# Side-chain swaps in a nanobody against bacterial glutaredoxin

Our target was a bacterial glutaredoxin: MKVLIYTKDNCIWCDRAKILLDSKKISYNEIDLSDDSERLKFYEKIGDNVKTVPQVFIDDKRIGGFQDLKVFLDE

We started from this nanobody, numbered sequentially along its chain: EVQLVESGGGVVQPGRSLRLSCAASGFPFFLYYMHWVRQAPGKGLEWIGNIGLLGRTKYNPSLKSLVTISRDDSTNTLYLQMNSLRAEDTAIYYCARESDTTYGLDYWGKGTLVTVSS

Structure prediction before any mutation:
């Protein structure tokens, strides 16, 4: 399972997502979008009115944010 | 109910160090960003810094060299270490919890007074 998470500094839900992945013993790679301009480019690239981090991808498919990750992992 | 209780304040001489504590209860402390804020007599609130869930800290640049924030999730306690205290550090020091649903800090302690005086 390939997990990629897009995050930024000072982000409670980003930290919660990483804690959740760690609690399930799931390895992940992190892309840091703390730079505002890079984060805005990311939002425009993925569309769907996404304006928040974290954004989680599993096997190159976007799962969504923290709540979507929690649902995915509980099923 | 959410409770935050600061302690460790008092009168200290300039140049000394002081460690403040904030005991948290009523919520899953380890899942929340926590902040320290102070208010000097006759002044507005001054943000000191915060600490995240993984221990990362961010500080007010004007205070960065003088303060250290830490947390102990096993005891639900937030800490503020202050060094080389000056008279201008005289203030009421508050701990506060960052909201996870709205903007800003949603719960505050009553504060602990620190007086730096010779």
């Amino acid at each position: 399972m390939k997990v990629l998470i897009y995050t930024k500094d000072n982000c409670i839900w980003c930290d919660r997502a990483k804690i959740l992945l760690d609690s399930k013993k799931i390895s992940y790679n992190e892309i840091d979008l703390s730079d505002d301009s890079e984060r805005l480019k990311f939002y425009e690239k993925i569309g769907d009115n996404v304006k928040t981090v974290p954004q989680v991808f599993i096997d190159d498919k976007r799962i969504g944010g923290f709540q979507d990750l929690k649902v995915f992992l509980d099923e | 109910e959410v409770q935050l209780v600061e302690s460790g304040g008092g009168v200290v001489q300039p140049g000394r160090s002081l460690r403040l504590s904030c005991a948290a209860s009523g919520f899953p402390f380890f899942l929340y960003y926590m902040h320290w804020v102070r208010q000097a007599p006759g002044k507005g609130l001054e943000w000191i810094g915060n600490i995240g869930l993984l221990g990362r800290t961010k500080y007010n640049p004007s205070l960065k060299s003088l303060v250290t924030i830490s947390r102990d999730d096993s005891t639900n306690t937030l800490y503020l270490q202050m060094n080389s205290l000056r008279a201008e550090d005289t203030a009421i020091y508050y701990c506060a919890r960052e909201s996870d649903t709205t903007y800003g800090l949603d719960y505050w302690g009553k504060g602990t007074l620190v007086t730096v005086s010779s």

The site on the target ran from loop residues, including N10 and C11, into a helical stretch bearing the hydrophobic I12, W13 and I19 and the charged D15, R16 and K18. The binder met it with all three of its binding loops, CDR1, CDR2 and CDR3. Structures and outcomes alike were computed rather than measured, with each effect reflecting how a model rated the interface. Every design was made from the best one so far, the parent, and compared with it.

1. Per the model, Y33F probably impaired recognition of the target. In CDR1, Y33 lay against target N10, C11, I12 and D15, hydrogen bonding to D15 and the C11 backbone. The variant could not be placed reliably, perhaps because phenylalanine lacks the hydroxyl behind those bonds.

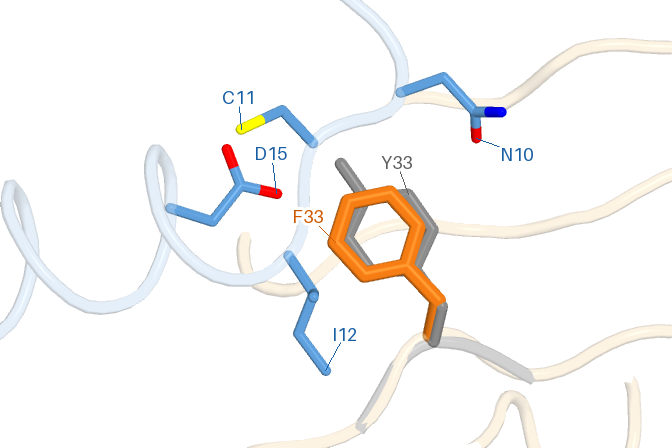
Y33F overlaid on the parent's pose, with the old side chain gray, the new one orange and target N10, C11, I12 and D15 blue. The close-ups each come from a single predicted structure, whose polar contacts are dashed; the description keeps to bonds found in a majority of the models.

2. By the model's reckoning, the Y32T variant was a weaker binder than the parent. Y32 in CDR1 only grazed target I12 and R16, yet threonine left the binding mode uncertain. Such light contacts explained little, though the ring may have supported the loop's shape.

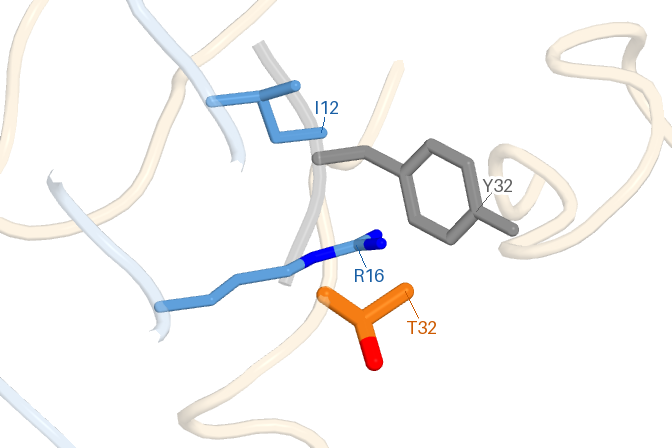
Y32T beside target I12 and R16.

3. Our calculations indicated that Y33W disfavored complex formation. Where tyrosine had fitted against target N10, C11, I12 and D15, tryptophan gave no dependable arrangement. Its larger ring probably could not reproduce that fit.

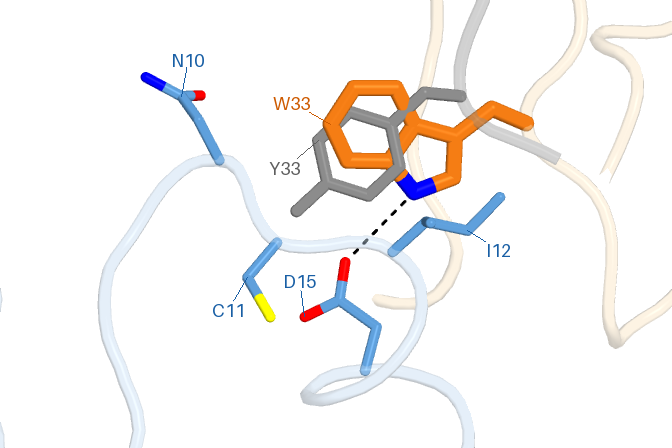
Y33W with target N10, C11, I12 and D15.

4. N50Y yielded a binder predicted to grip the target less firmly than the parent did. N50 in CDR2 had hydrogen bonded to target N10, and with tyrosine the model found no convincing complex. A bulky ring was presumably a poor substitute for a short amide there.

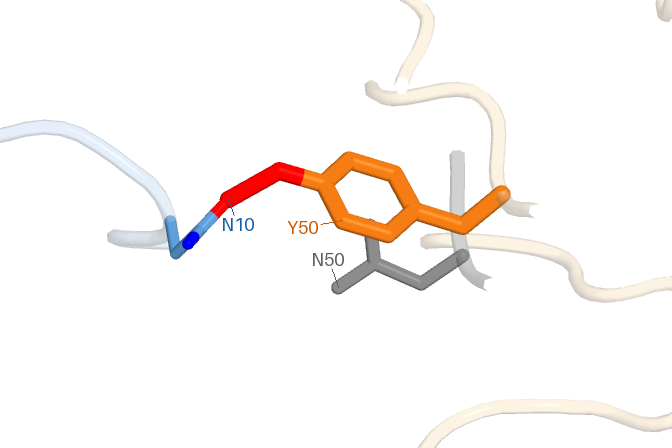
N50Y next to target N10.

5. Predicted binding strength for the E98Q variant seemed higher than for the parent. E98 in CDR3 had no consistent contact, whereas glutamine rested against target I12. Binder D100 also reached I12, and binder K58 gained packing and a salt bridge with target D9. Removing a negative charge may have made it easier to approach the hydrophobic I12. This design became the parent.

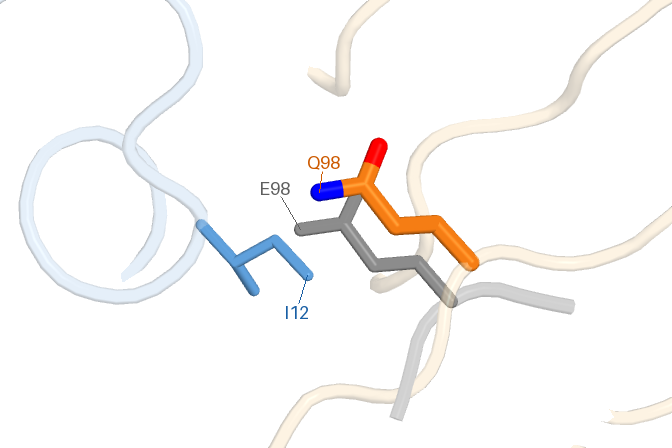
E98Q beside target I12.

6. Per the model, S99W probably impaired recognition severely. S99 in CDR3 had just brushed target I12, and the tryptophan variant had no trustworthy placement. There may have been too little room for so large a side chain.

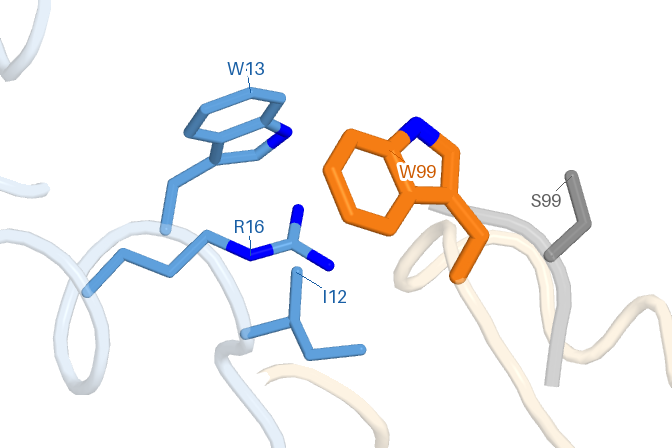
S99W with target I12, W13 and R16.

7. By the model's reckoning, the Y32Q variant was a far weaker binder than the parent. Y32 made only glancing contact with target R16, but with glutamine the complex became uncertain. As with threonine, this suggested a structural role for the tyrosine.

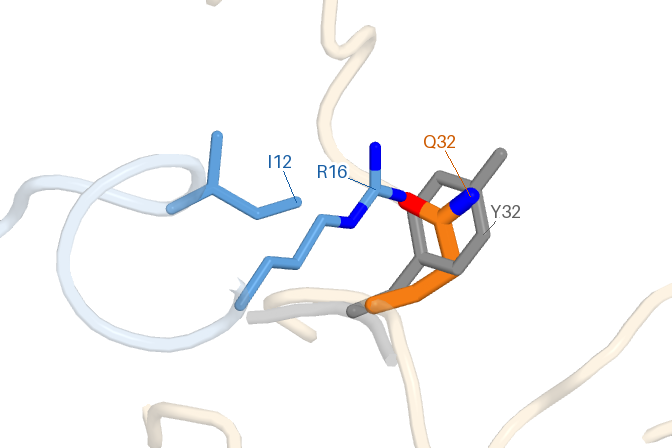
Y32Q near target I12 and R16.

8. Our calculations indicated that D100E was roughly neutral toward complex formation. D100 in CDR3 touched target I12, W13 and R16, with a backbone hydrogen bond to W13 and a salt bridge to R16. Glutamate kept both bonds but packed only against W13, so the charge seemed to matter more than the length. The parent retained D100.

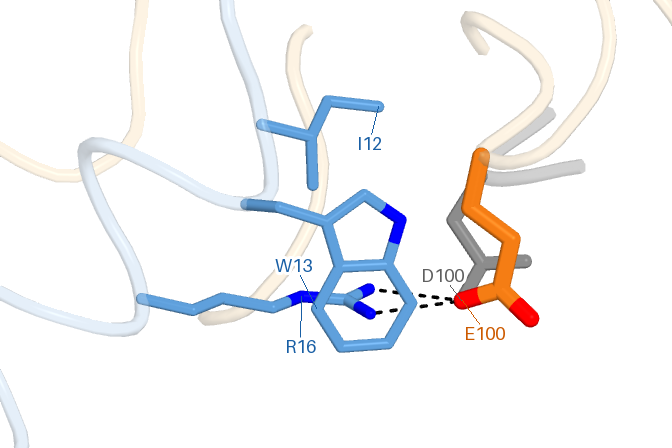
D100E with target I12, W13 and R16.

9. Y103F yielded a binder expected to grip the target more firmly than the parent did. Both rings at this CDR3 position lay against target I12 and W13. Phenylalanine gave up a hydrogen bond to the I12 backbone, and binder Q98 lost its contact with I12. Those losses did not explain the gain, but the swap was carried forward.

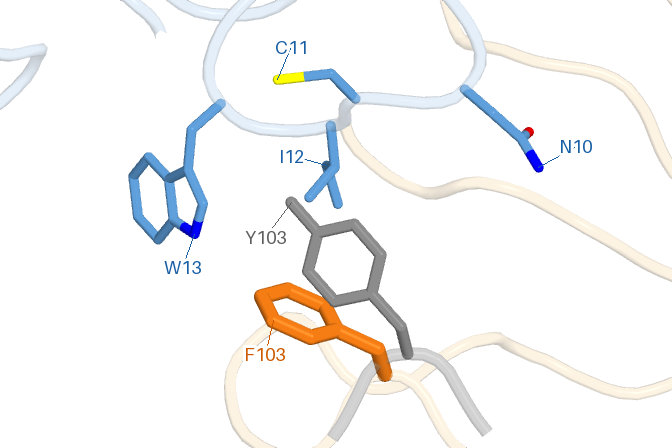
Y103F beside target N10, C11, I12 and W13.

10. Predicted binding strength for the D100Y variant seemed far lower than for the parent. Aspartate had engaged target W13 and R16, while tyrosine left the model unsure how the proteins met. Losing the charge that paired with R16 was a likely cause.

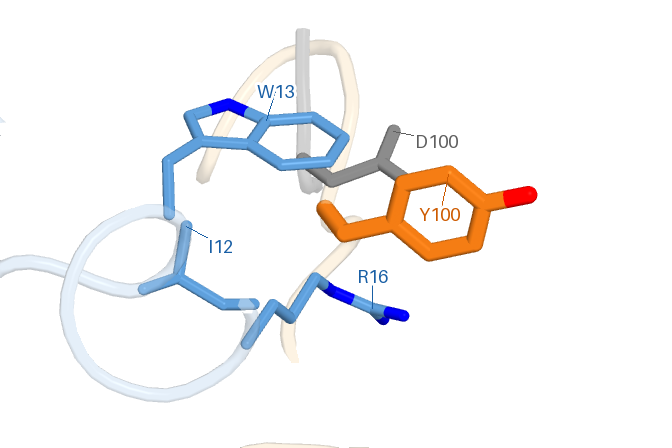
D100Y near target I12, W13 and R16.

11. Per the model, L31I probably did great harm to recognition. L31 in CDR1 leaned on target R16 and hydrogen bonded to it through its own backbone. No reliable complex emerged with isoleucine, whose branch sits closer to the backbone and may have disturbed that geometry.

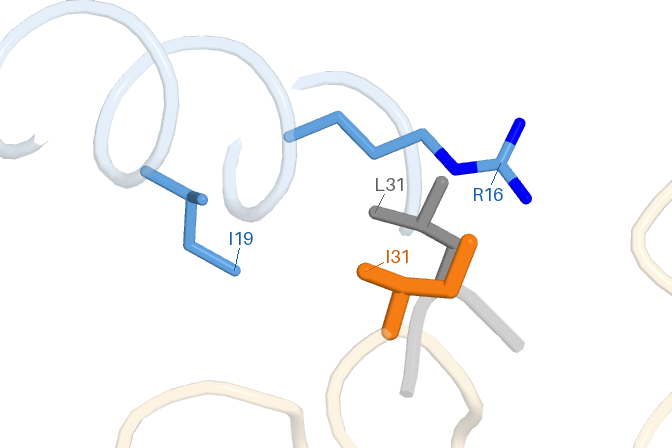
L31I with target R16 and I19.

12. By the model's reckoning, the F30Y+Y33F variant was a stronger binder than the parent. In CDR1, position 30 skimmed target I19 before and after. F33 kept the packing against target N10, C11, I12 and D15 without tyrosine's hydrogen bonds, and binder L53 regained a backbone hydrogen bond to D15 that the starting design had also made. Y33F alone had fared worse, but in a different parent, so neither swap could take the credit. Both were kept.

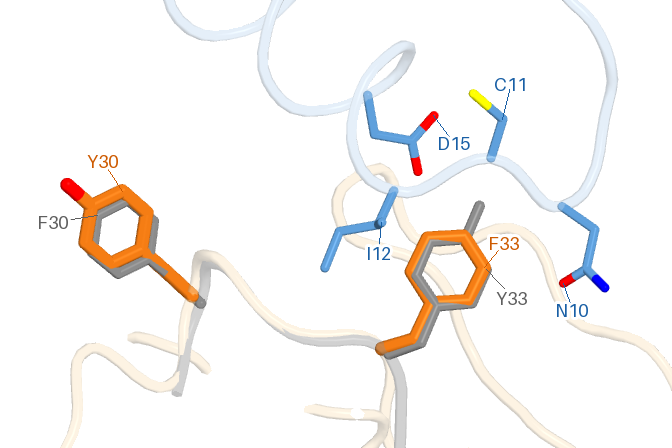
F30Y+Y33F with target N10, C11, I12 and D15.

13. Our calculations indicated that D100N strongly disfavored complex formation. The parent's contacts with target W13 and R16 gave way to an uncertain binding mode. Because asparagine is close to aspartate in shape but neutral, this pointed to the salt bridge with R16 as the important feature.

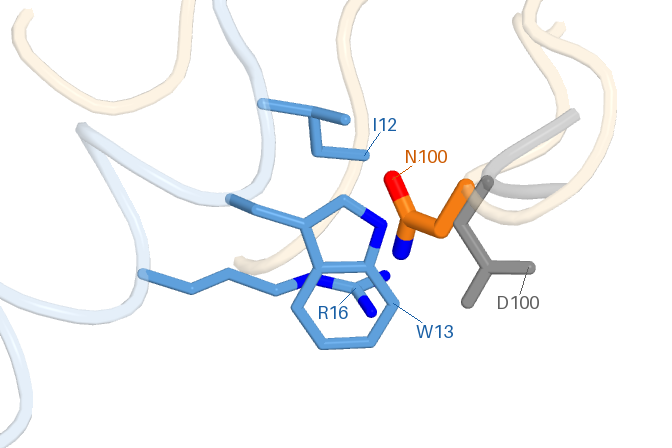
D100N overlaid on the parent's pose, beside target I12, W13 and R16.

14. D100I yielded a binder predicted to grip the target far less firmly than the parent did. Although aspartate had lain against the hydrophobic target W13, isoleucine produced no credible fit. Again, the missing partner for target R16 was the likely reason.

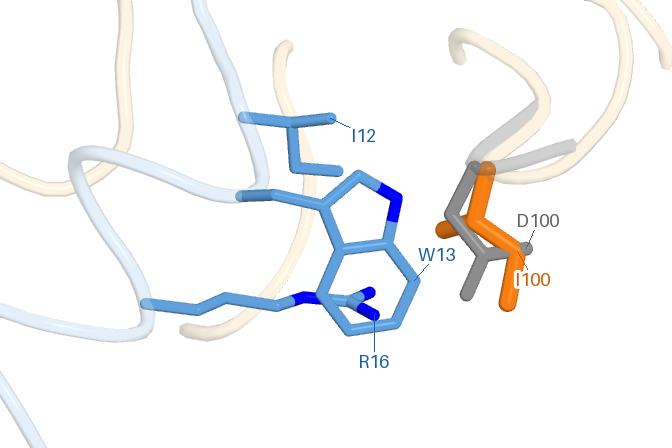
D100I overlaid on the parent's pose, with target I12, W13 and R16.

15. Computed binding strength for the F103V variant seemed lower than for the parent. Phenylalanine had rested on target I12 and W13, whereas valine made no lasting contact. It was probably too short to reach them, and no new contact appeared in compensation.

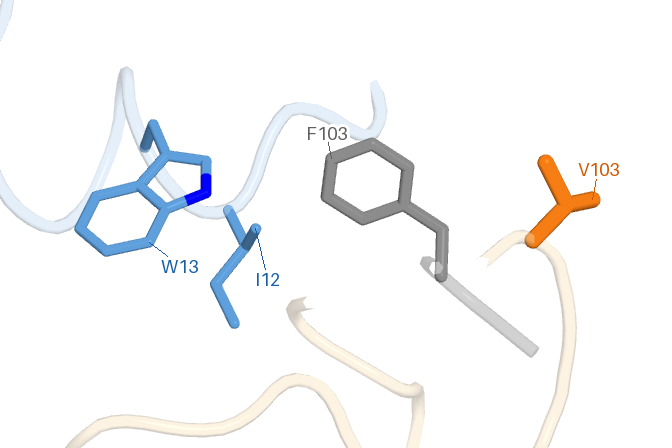
F103V beside target I12 and W13.

16. Per the model, F103D probably enhanced recognition of the target. Like valine, aspartate lost the contacts with target I12 and W13. This time, however, binder Q98 and D100 both settled against I12, and Q98 hydrogen bonded to the backbone of target N10. The benefit may therefore have come indirectly, through a shift in CDR3. The swap was kept.

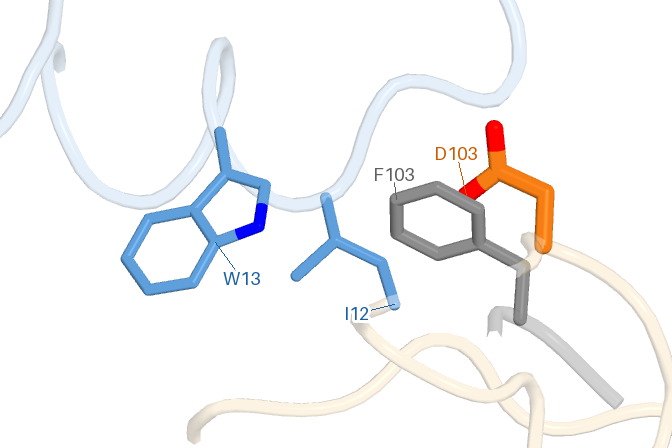
F103D beside target I12 and W13.

The best design overall was F30Y+Y33F+E98Q+Y103D, which had a confidently modelled interface and was predicted to bind far better than the start: EVQLVESGGGVVQPGRSLRLSCAASGFPFYLYFMHWVRQAPGKGLEWIGNIGLLGRTKYNPSLKSLVTISRDDSTNTLYLQMNSLRAEDTAIYYCARQSDTTDGLDYWGKGTLVTVSS

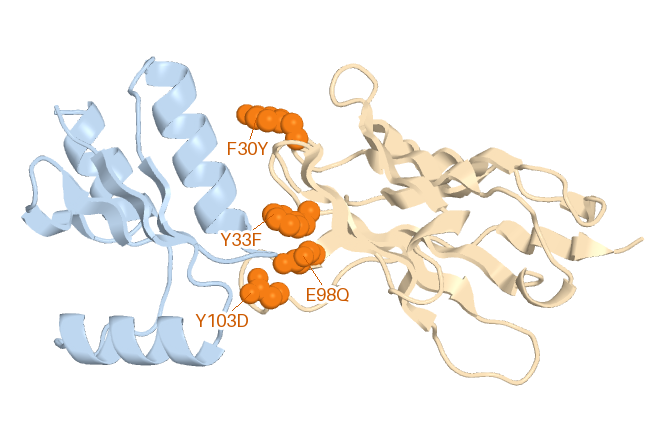
The whole final complex, with the target pale blue, the binder pale orange and the side chains that differ from the start as orange spheres.

So what did this target want from a binder? Most clearly, the predictions favored an acid at binder position 100, opposite target R16 and beside W13. Aspartate and glutamate both served, while every neutral replacement tried fared far worse. Nearby, they preferred glutamine to glutamate at position 98, against target I12 and N10. Position 103 did best as aspartate despite making no steady contact.

In CDR1, the predictions favored leucine at 31 against target R16, tyrosine at 32, and a single aromatic ring at 33 over target N10, C11, I12 and D15. Phenylalanine at 33 came out ahead only alongside Y30 in a later parent. Around CDR2, they favored a small amide at 50 facing target N10. Binder L53 and L54 covered the helix around target I19, and binder R56 and K58 paired with target D9, although these four positions were never varied.

The changes to avoid, by these predictions, were removing the charge at 100, putting a bulky ring at 50 or 99, enlarging the ring at 33, removing the ring at 32, and using isoleucine at 31 or valine at 103.